Engineer: The binder covers a mostly helical surface and an adjoining strand on a Uma2 family endonuclease from the Terrabacteria group.

The target is: MAYGKQDAVPGLENGDHLTQVEFHRRYAALGEEIKAELVEGIVHMPSPTRMNHARAHAAIIGWLSFYSAYTSGTELADNATVILDGDNEVQPDVLLRKVEGGSSRVNDEDYVVGPPELIVEIASSSAAYDLYEKRNAYRRNGVQEYMVWTLHENAIHWFRLHEGRYVQVEPDDTGVIRSQVFPGLWLNVPALLRHDLPTVLATLQAGMDAQQRPGPGGPGAAAASTEDAAE

The starting minibinder, 81 residues long, is: MRLEITVEELEYEGETYTATLGRKENKSGKLKVVVAFFQVEDDIYYVAFDDLDADYDDLTLEELLELAKEQSKKSFVLRFD

Structure prediction before any mutation:
């Protein structure tokens, strides 16, 4: 193709209606520090990150990075580009995927193609976007588990794909959600919501220990989760 | 392989951090830090090492904290084989 001023790539505007291919072409011409997504054919360019979003993001990274480090065949990424279909190219805050045997791959441009098994979004002010438009895009494309941390509510919404629908998962009577697609990936919801990362990681350890013990579960998980030495 | 998680306190530049470190045996049987998180109030800094067989020297908690502050400014991918 001719190389010149007439071939300048158009920019992106919030609210543009594009196909994924045209969105990708325009986005590739921007600086890599810019976050932009195509959701159901509409371009979304978020406001600059606020500290409450950054703090929540770091807590999720803490939780998932410890899981991924000890669970072979998993890959964690933050803000990675995920190409889902002709109407959807997203940059979820955090993803966790199976490297082999899962529903996603990394293409020649080093982008994720297809649904990661877990996506986490942190919703600052407009939770409806993450709970409706993005949720629908993820459901339709087969994202097995989808978690939204809504900062205004300070609440966790955990969705699990079942027969083409998302079912909302509630914590058990001890406040824990357990991933189905990632064995041993346990989340202490109250601890996460108060930014108590040591307790989040202790609960994760209990979950991973439960996967390694063939006998009665529980005693090793409970004993391994105490953090009283730090007080 | 079991995750070796330790929780320690670090006094650094007038702040008290809660440091949570995860260690894993590499192929040689040595325990290597694979993730480290440092928390002061609601602020969290993290660093991860995705190559357990690389020759990483043992780092002090202060050195890990400085790497965590630098790495927390970047997107990253974490994968262990």

How do they meet?

Analyst: Every structure and binding effect here is computed, not measured. The binder's strands lie across the target helix bearing Ile61, Phe66, Ala69 and Tyr70, and reach target Leu197 and Leu201. Its fifth strand pairs with the target's backbone at Leu76 and Asp78. Each trial is compared with its parent, the best design so far.

Engineer: What does binder Tyr46 to Pro do, in the fourth strand?

Analyst: It ranks far better and becomes the parent. Tyrosine rests against target Ala58 and Ile61, while proline keeps only Ile61. Binder Leu3 gains contact with target Ala69, and binder Phe37 with target Leu201, so removing the bulky ring may let the sheet settle better.

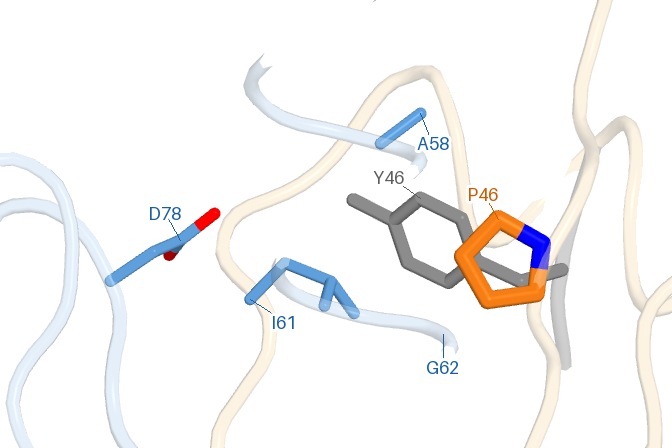
Binder Tyr46 to Pro near target Ala58 and Ile61, with the old side chain gray, the new one orange and target residues blue. Dashes in these pictures mark polar contacts in a single prediction; the text goes by what most predictions agree on, which may be fewer bonds.

Engineer: And binder Gln39 to Lys, in the third strand?

Analyst: Predicted affinity decreases sharply. Glutamine hydrogen-bonds to the backbone of target His195 and touches target Leu197. The variant has no reliable placement, but a charged amine may be a poor substitute for that neutral amide.

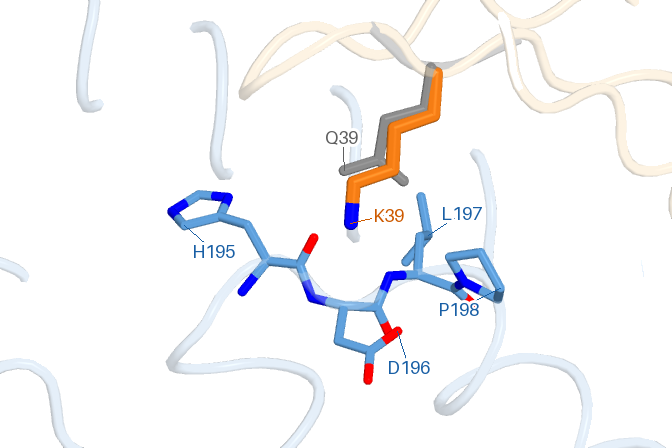
Binder Gln39 to Lys, laid onto the parent's pose, near target His195 and Leu197.

Engineer: How about binder Leu21 to Trp, in the second strand?

Analyst: That ranks far worse. Leucine only grazes target Phe66, and with tryptophan no convincing complex emerges. So faint a contact doesn't explain the loss, though the large ring may not fit.

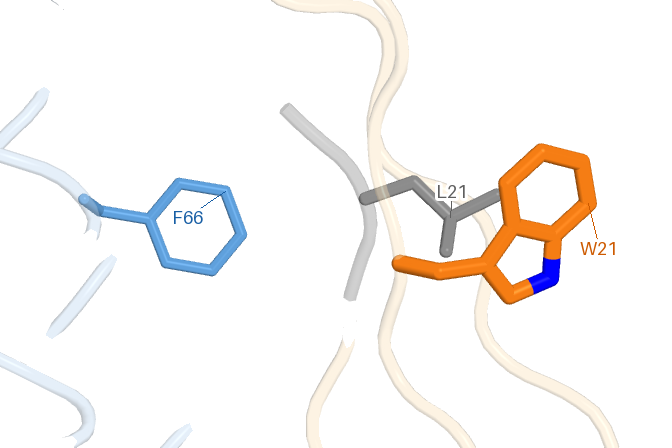
Binder Leu21 to Trp beside target Phe66.

Engineer: What about binder Lys24 to Ala, further along that strand?

Analyst: It is predicted to bind much more weakly, and its placement is uncertain. Lysine donates a hydrogen bond to the backbone of target Ala69, a likely anchor that alanine's methyl group cannot supply.

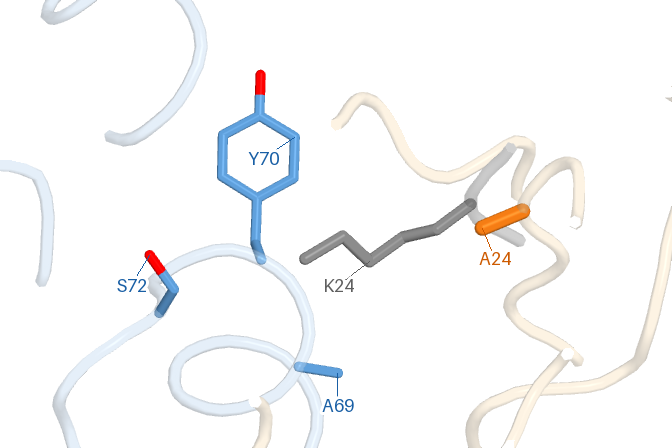
Binder Lys24 to Ala near target Ala69 and Tyr70.

Engineer: Suppose binder Lys24 to Phe comes with Lys74 to Arg, in a loop?

Analyst: The pair ranks far worse, with no dependable pose. Phenylalanine cannot make Lys24's hydrogen bond to target Ala69, while binder Lys74 only brushes target Asp78 in the parent. Position 24 is the likelier cause, but this trial doesn't separate them.

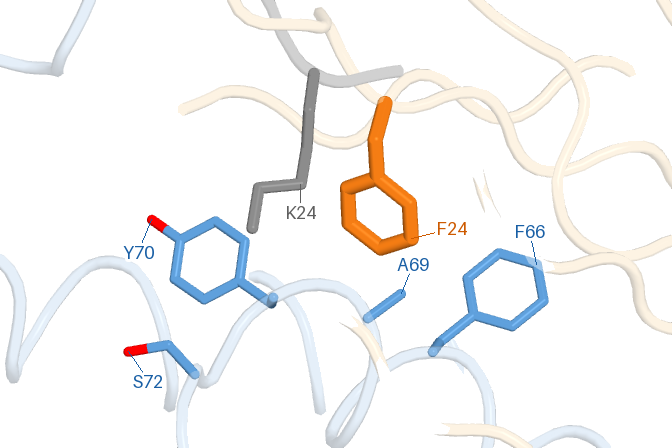
Binder Lys24 to Phe near target Phe66, Ala69 and Tyr70.

Engineer: What happens with binder Gln39 to Tyr?

Analyst: Predicted affinity decreases steeply, and the binder again lacks a clear placement. With both lysine and tyrosine faring badly, glutamine's size and amide seem well matched to the backbone of target His195.

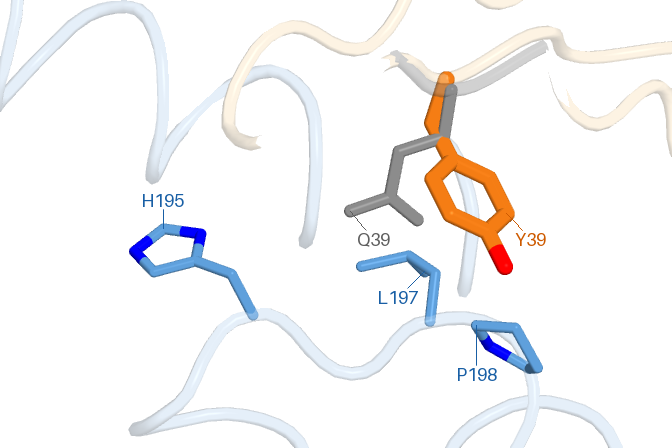
Binder Gln39 to Tyr near target His195, Leu197 and Pro198.

Engineer: And binder Val35 to Gly, in the third strand?

Analyst: It ranks worse. Valine covers target Ser65, Phe66 and Ala69, whereas glycine scarcely reaches Phe66. Other contacts come and go, but the probable cost is lost hydrophobic packing, perhaps with a more flexible strand.

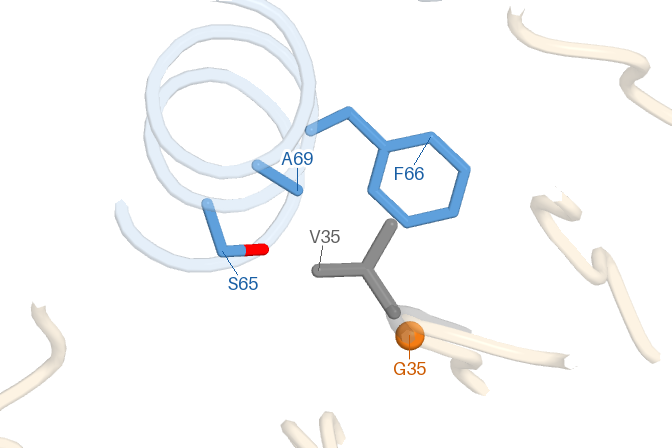
Binder Val35 to Gly near target Ser65, Phe66 and Ala69.

Engineer: What does binder Leu78 to Thr do, in the fifth strand?

Analyst: Predicted affinity increases, and the mutation is carried forward. Threonine gives up target Ser65 but keeps both the packing and the backbone hydrogen bond with target Leu76. Binder Val77 also gains contact with target Ala77. Threonine's branched side chain favors strands, which may steady this pairing.

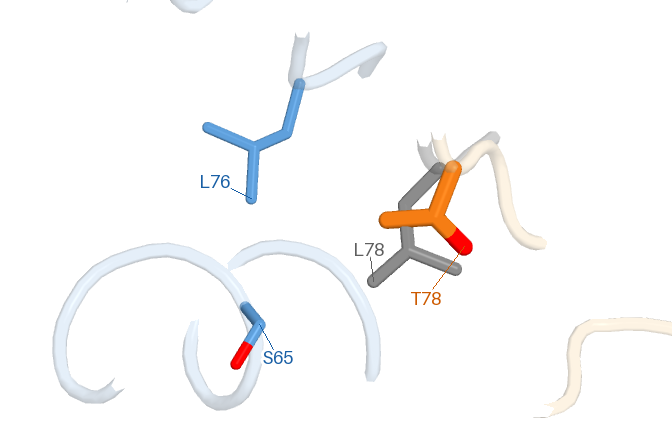
Binder Leu78 to Thr near target Ser65 and Leu76.

Engineer: How does binder Ala36 to Trp fare, in the third strand?

Analyst: It ranks far worse. Either residue merely skims target Phe66, but the pose shifts. Binder Phe76 loses its packing with target Ser65 and Leu76, and binder Val77 loses target Ala77. The added bulk apparently disturbs the fifth strand indirectly.

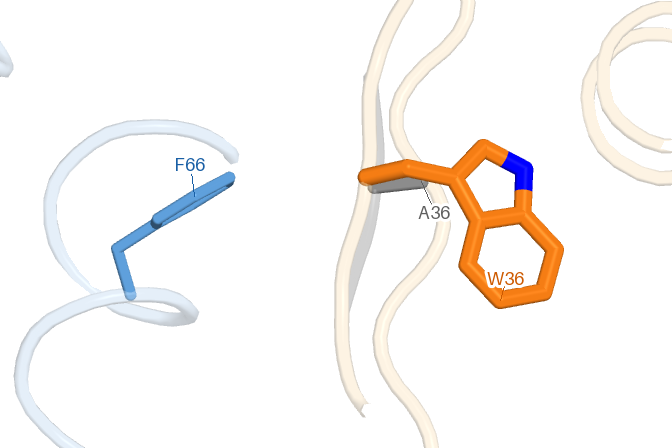
Binder Ala36 to Trp beside target Phe66.

Engineer: And binder Ser75 to Tyr, in the loop before the fifth strand?

Analyst: The variant is predicted to bind far more weakly. Serine lightly touches target Asp78, while tyrosine meets target His195 and Pro198 in a different pose. Those new contacts seem to come at the expense of a better arrangement.

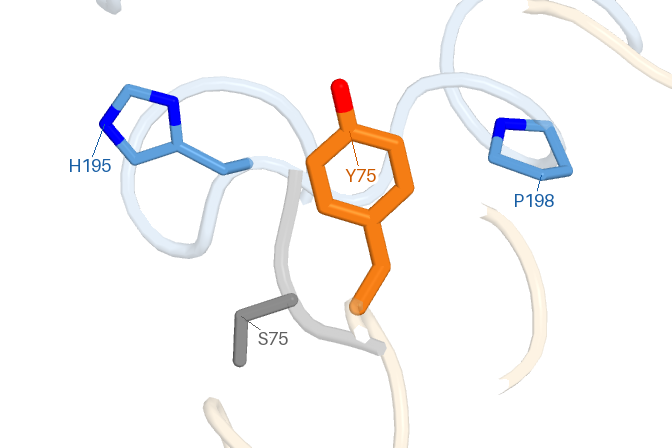
Binder Ser75 to Tyr near target His195 and Pro198, with the parent laid onto the new pose.

Engineer: What about binder Val35 to Phe together with Pro46 to Ile?

Analyst: Predicted affinity decreases greatly, leaving no trustworthy pose. In the parent, valine sits on target Ser65, Phe66 and Ala69, and proline on target Ile61. Both replacements are larger and may crowd that helix, but neither can be blamed alone.

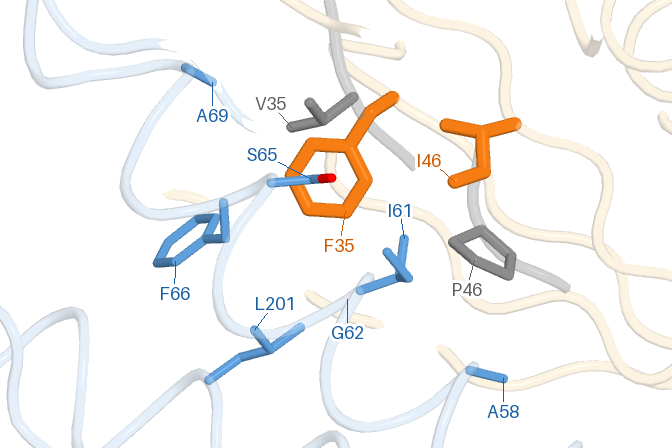
Binder Val35 to Phe and Pro46 to Ile near target Ile61, Ser65, Phe66 and Ala69.

Engineer: What if binder Pro46 goes back to Tyr, with Thr78 present?

Analyst: That ranks far worse. Tyrosine regains target Ala58, but binder Leu3 and Val35 lose target Ala69, and binder Phe37 loses target Leu201. This largely mirrors the first trial, supporting the idea that a ring here hinders packing elsewhere.

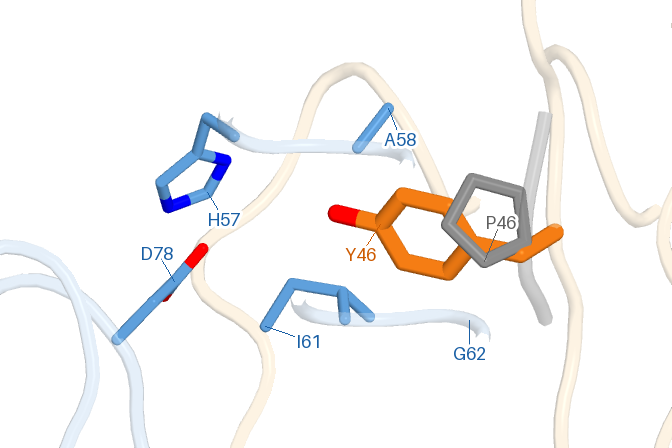
Binder Pro46 to Tyr near target Ala58 and Ile61.

Engineer: And binder Asp43 to Gly, in the fourth strand?

Analyst: It is predicted to bind much more weakly. Aspartate forms a salt bridge with target Arg55, whereas glycine makes no lasting contact. Binder Asp42 also loses target His195. The charge pair probably matters, though glycine may loosen the strand too.

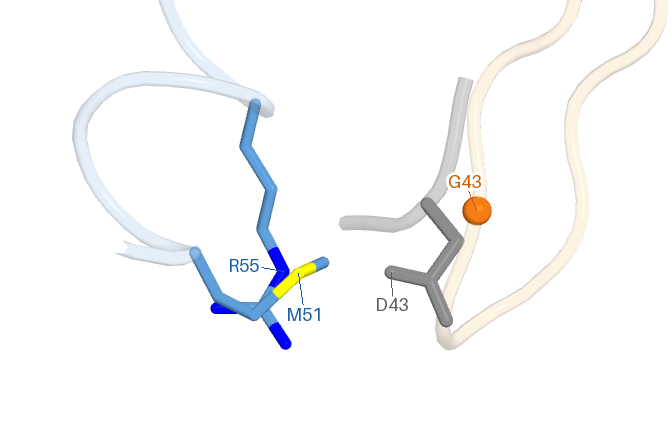
Binder Asp43 to Gly near target Met51 and Arg55.

Engineer: What comes of binder Thr20 to His with Phe37 to Ala, in the second and third strands?

Analyst: Predicted affinity increases greatly, making this the new parent. Histidine keeps threonine's contacts with target Phe66 and Leu201 and adds target Leu197 and Pro198. Alanine retains target Phe66 but gives up Gly62, Leu197 and Leu201. Binder Leu3 trades target Phe66 and Ala69 for Leu204 and Gln205, with a backbone hydrogen bond to the latter. Histidine may use room that phenylalanine vacates, so the credit stays with the pair.

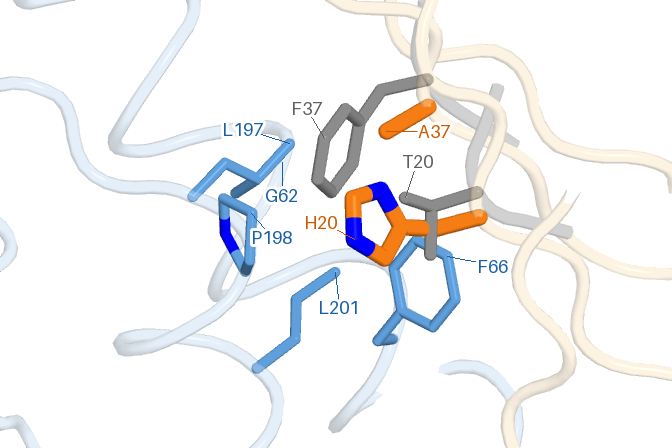
Binder Thr20 to His and Phe37 to Ala near target Phe66, Leu197, Pro198 and Leu201.

Engineer: How about binder Asp81 to Asn, at the C-terminus?

Analyst: It ranks about the same, so the parent stays. Both residues hydrogen-bond to target Ser72 through their backbone, which may be why the charge matters little. Binder Met1 loses its hydrogen bond to target Gln212 at no evident cost.

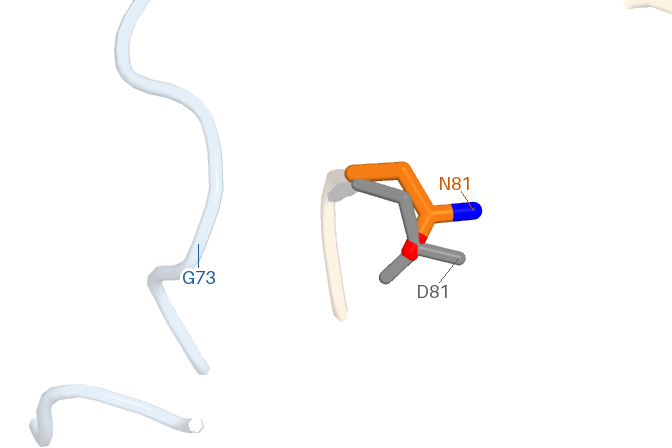
Binder Asp81 to Asn near target Gly73.

Engineer: And binder Met1 to Leu, at the N-terminus, with Lys24 to Leu?

Analyst: Together they rank far worse, and the placement becomes unreliable. Both original residues touch target Tyr70; methionine's backbone also bonds to target Gln212, and lysine to target Ala69. Leucine cannot replace lysine's hydrogen bond, which fits the other losses at position 24, although Met1 to Leu may contribute.

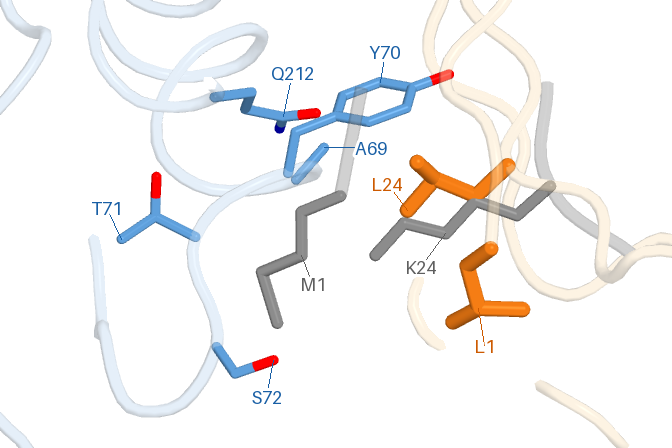
Binder Met1 to Leu and Lys24 to Leu, laid onto the parent's pose, near target Ala69, Tyr70 and Gln212.

Engineer: What does binder Arg2 to Val do, in the N-terminal loop?

Analyst: Predicted affinity is essentially unchanged, and the mutation is not kept. A salt bridge with target Asp209 gives way to packing against target Gln212, while binder Met1 and Leu3 lose some contacts. That bridge appears dispensable.

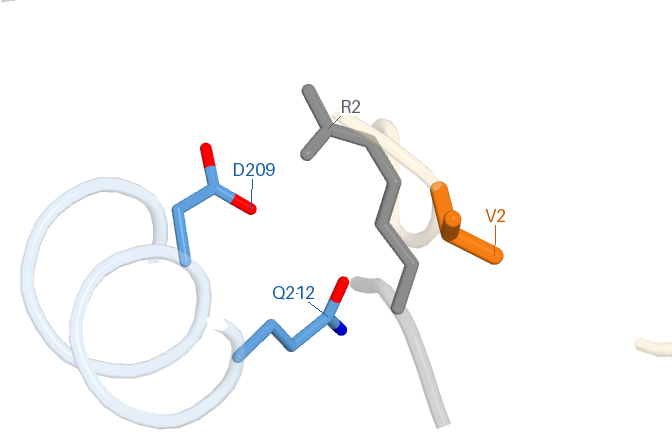
Binder Arg2 to Val near target Asp209 and Gln212.

Engineer: Which design comes out best overall?

Analyst: The one carrying Tyr46 to Pro, Leu78 to Thr, Thr20 to His and Phe37 to Ala, which ranks far better than the start.

Its sequence is: MRLEITVEELEYEGETYTAHLGRKENKSGKLKVVVAAFQVEDDIYPVAFDDLDADYDDLTLEELLELAKEQSKKSFVTRFD

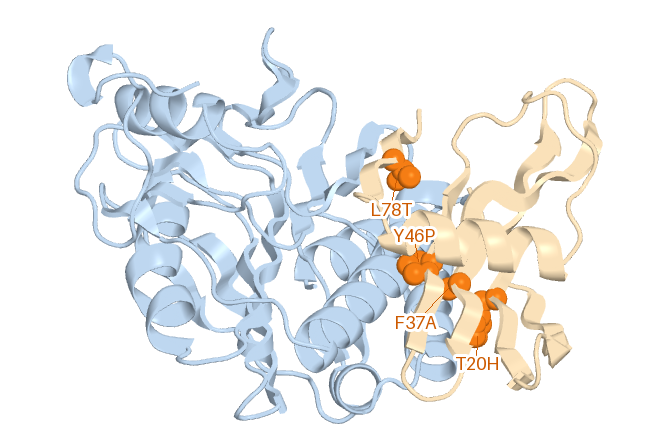
The final complex, with the target pale blue, the binder pale orange and side chains that differ from the start as orange spheres.

Engineer: So what does this target want from a binder?

Analyst: The predictions favor compact side chains against the target helix bearing Ile61 and Phe66: proline at binder position 46, and valine rather than glycine at 35. They favor binder His20 paired with Ala37 over the hydrophobic patch of target Phe66, Leu197 and Leu201, and strand-forming threonine at binder position 78, opposite target Leu76.

They also favor keeping three polar side chains on the binder: Lys24 for the backbone of target Ala69, Gln39 for the backbone of target His195, and Asp43 for target Arg55. The charges at binder positions 2 and 81 look optional. Avoid stripping those three anchors, and avoid large aromatic rings at binder positions 21, 36, 46 and 75, even where the existing residue hardly meets the target.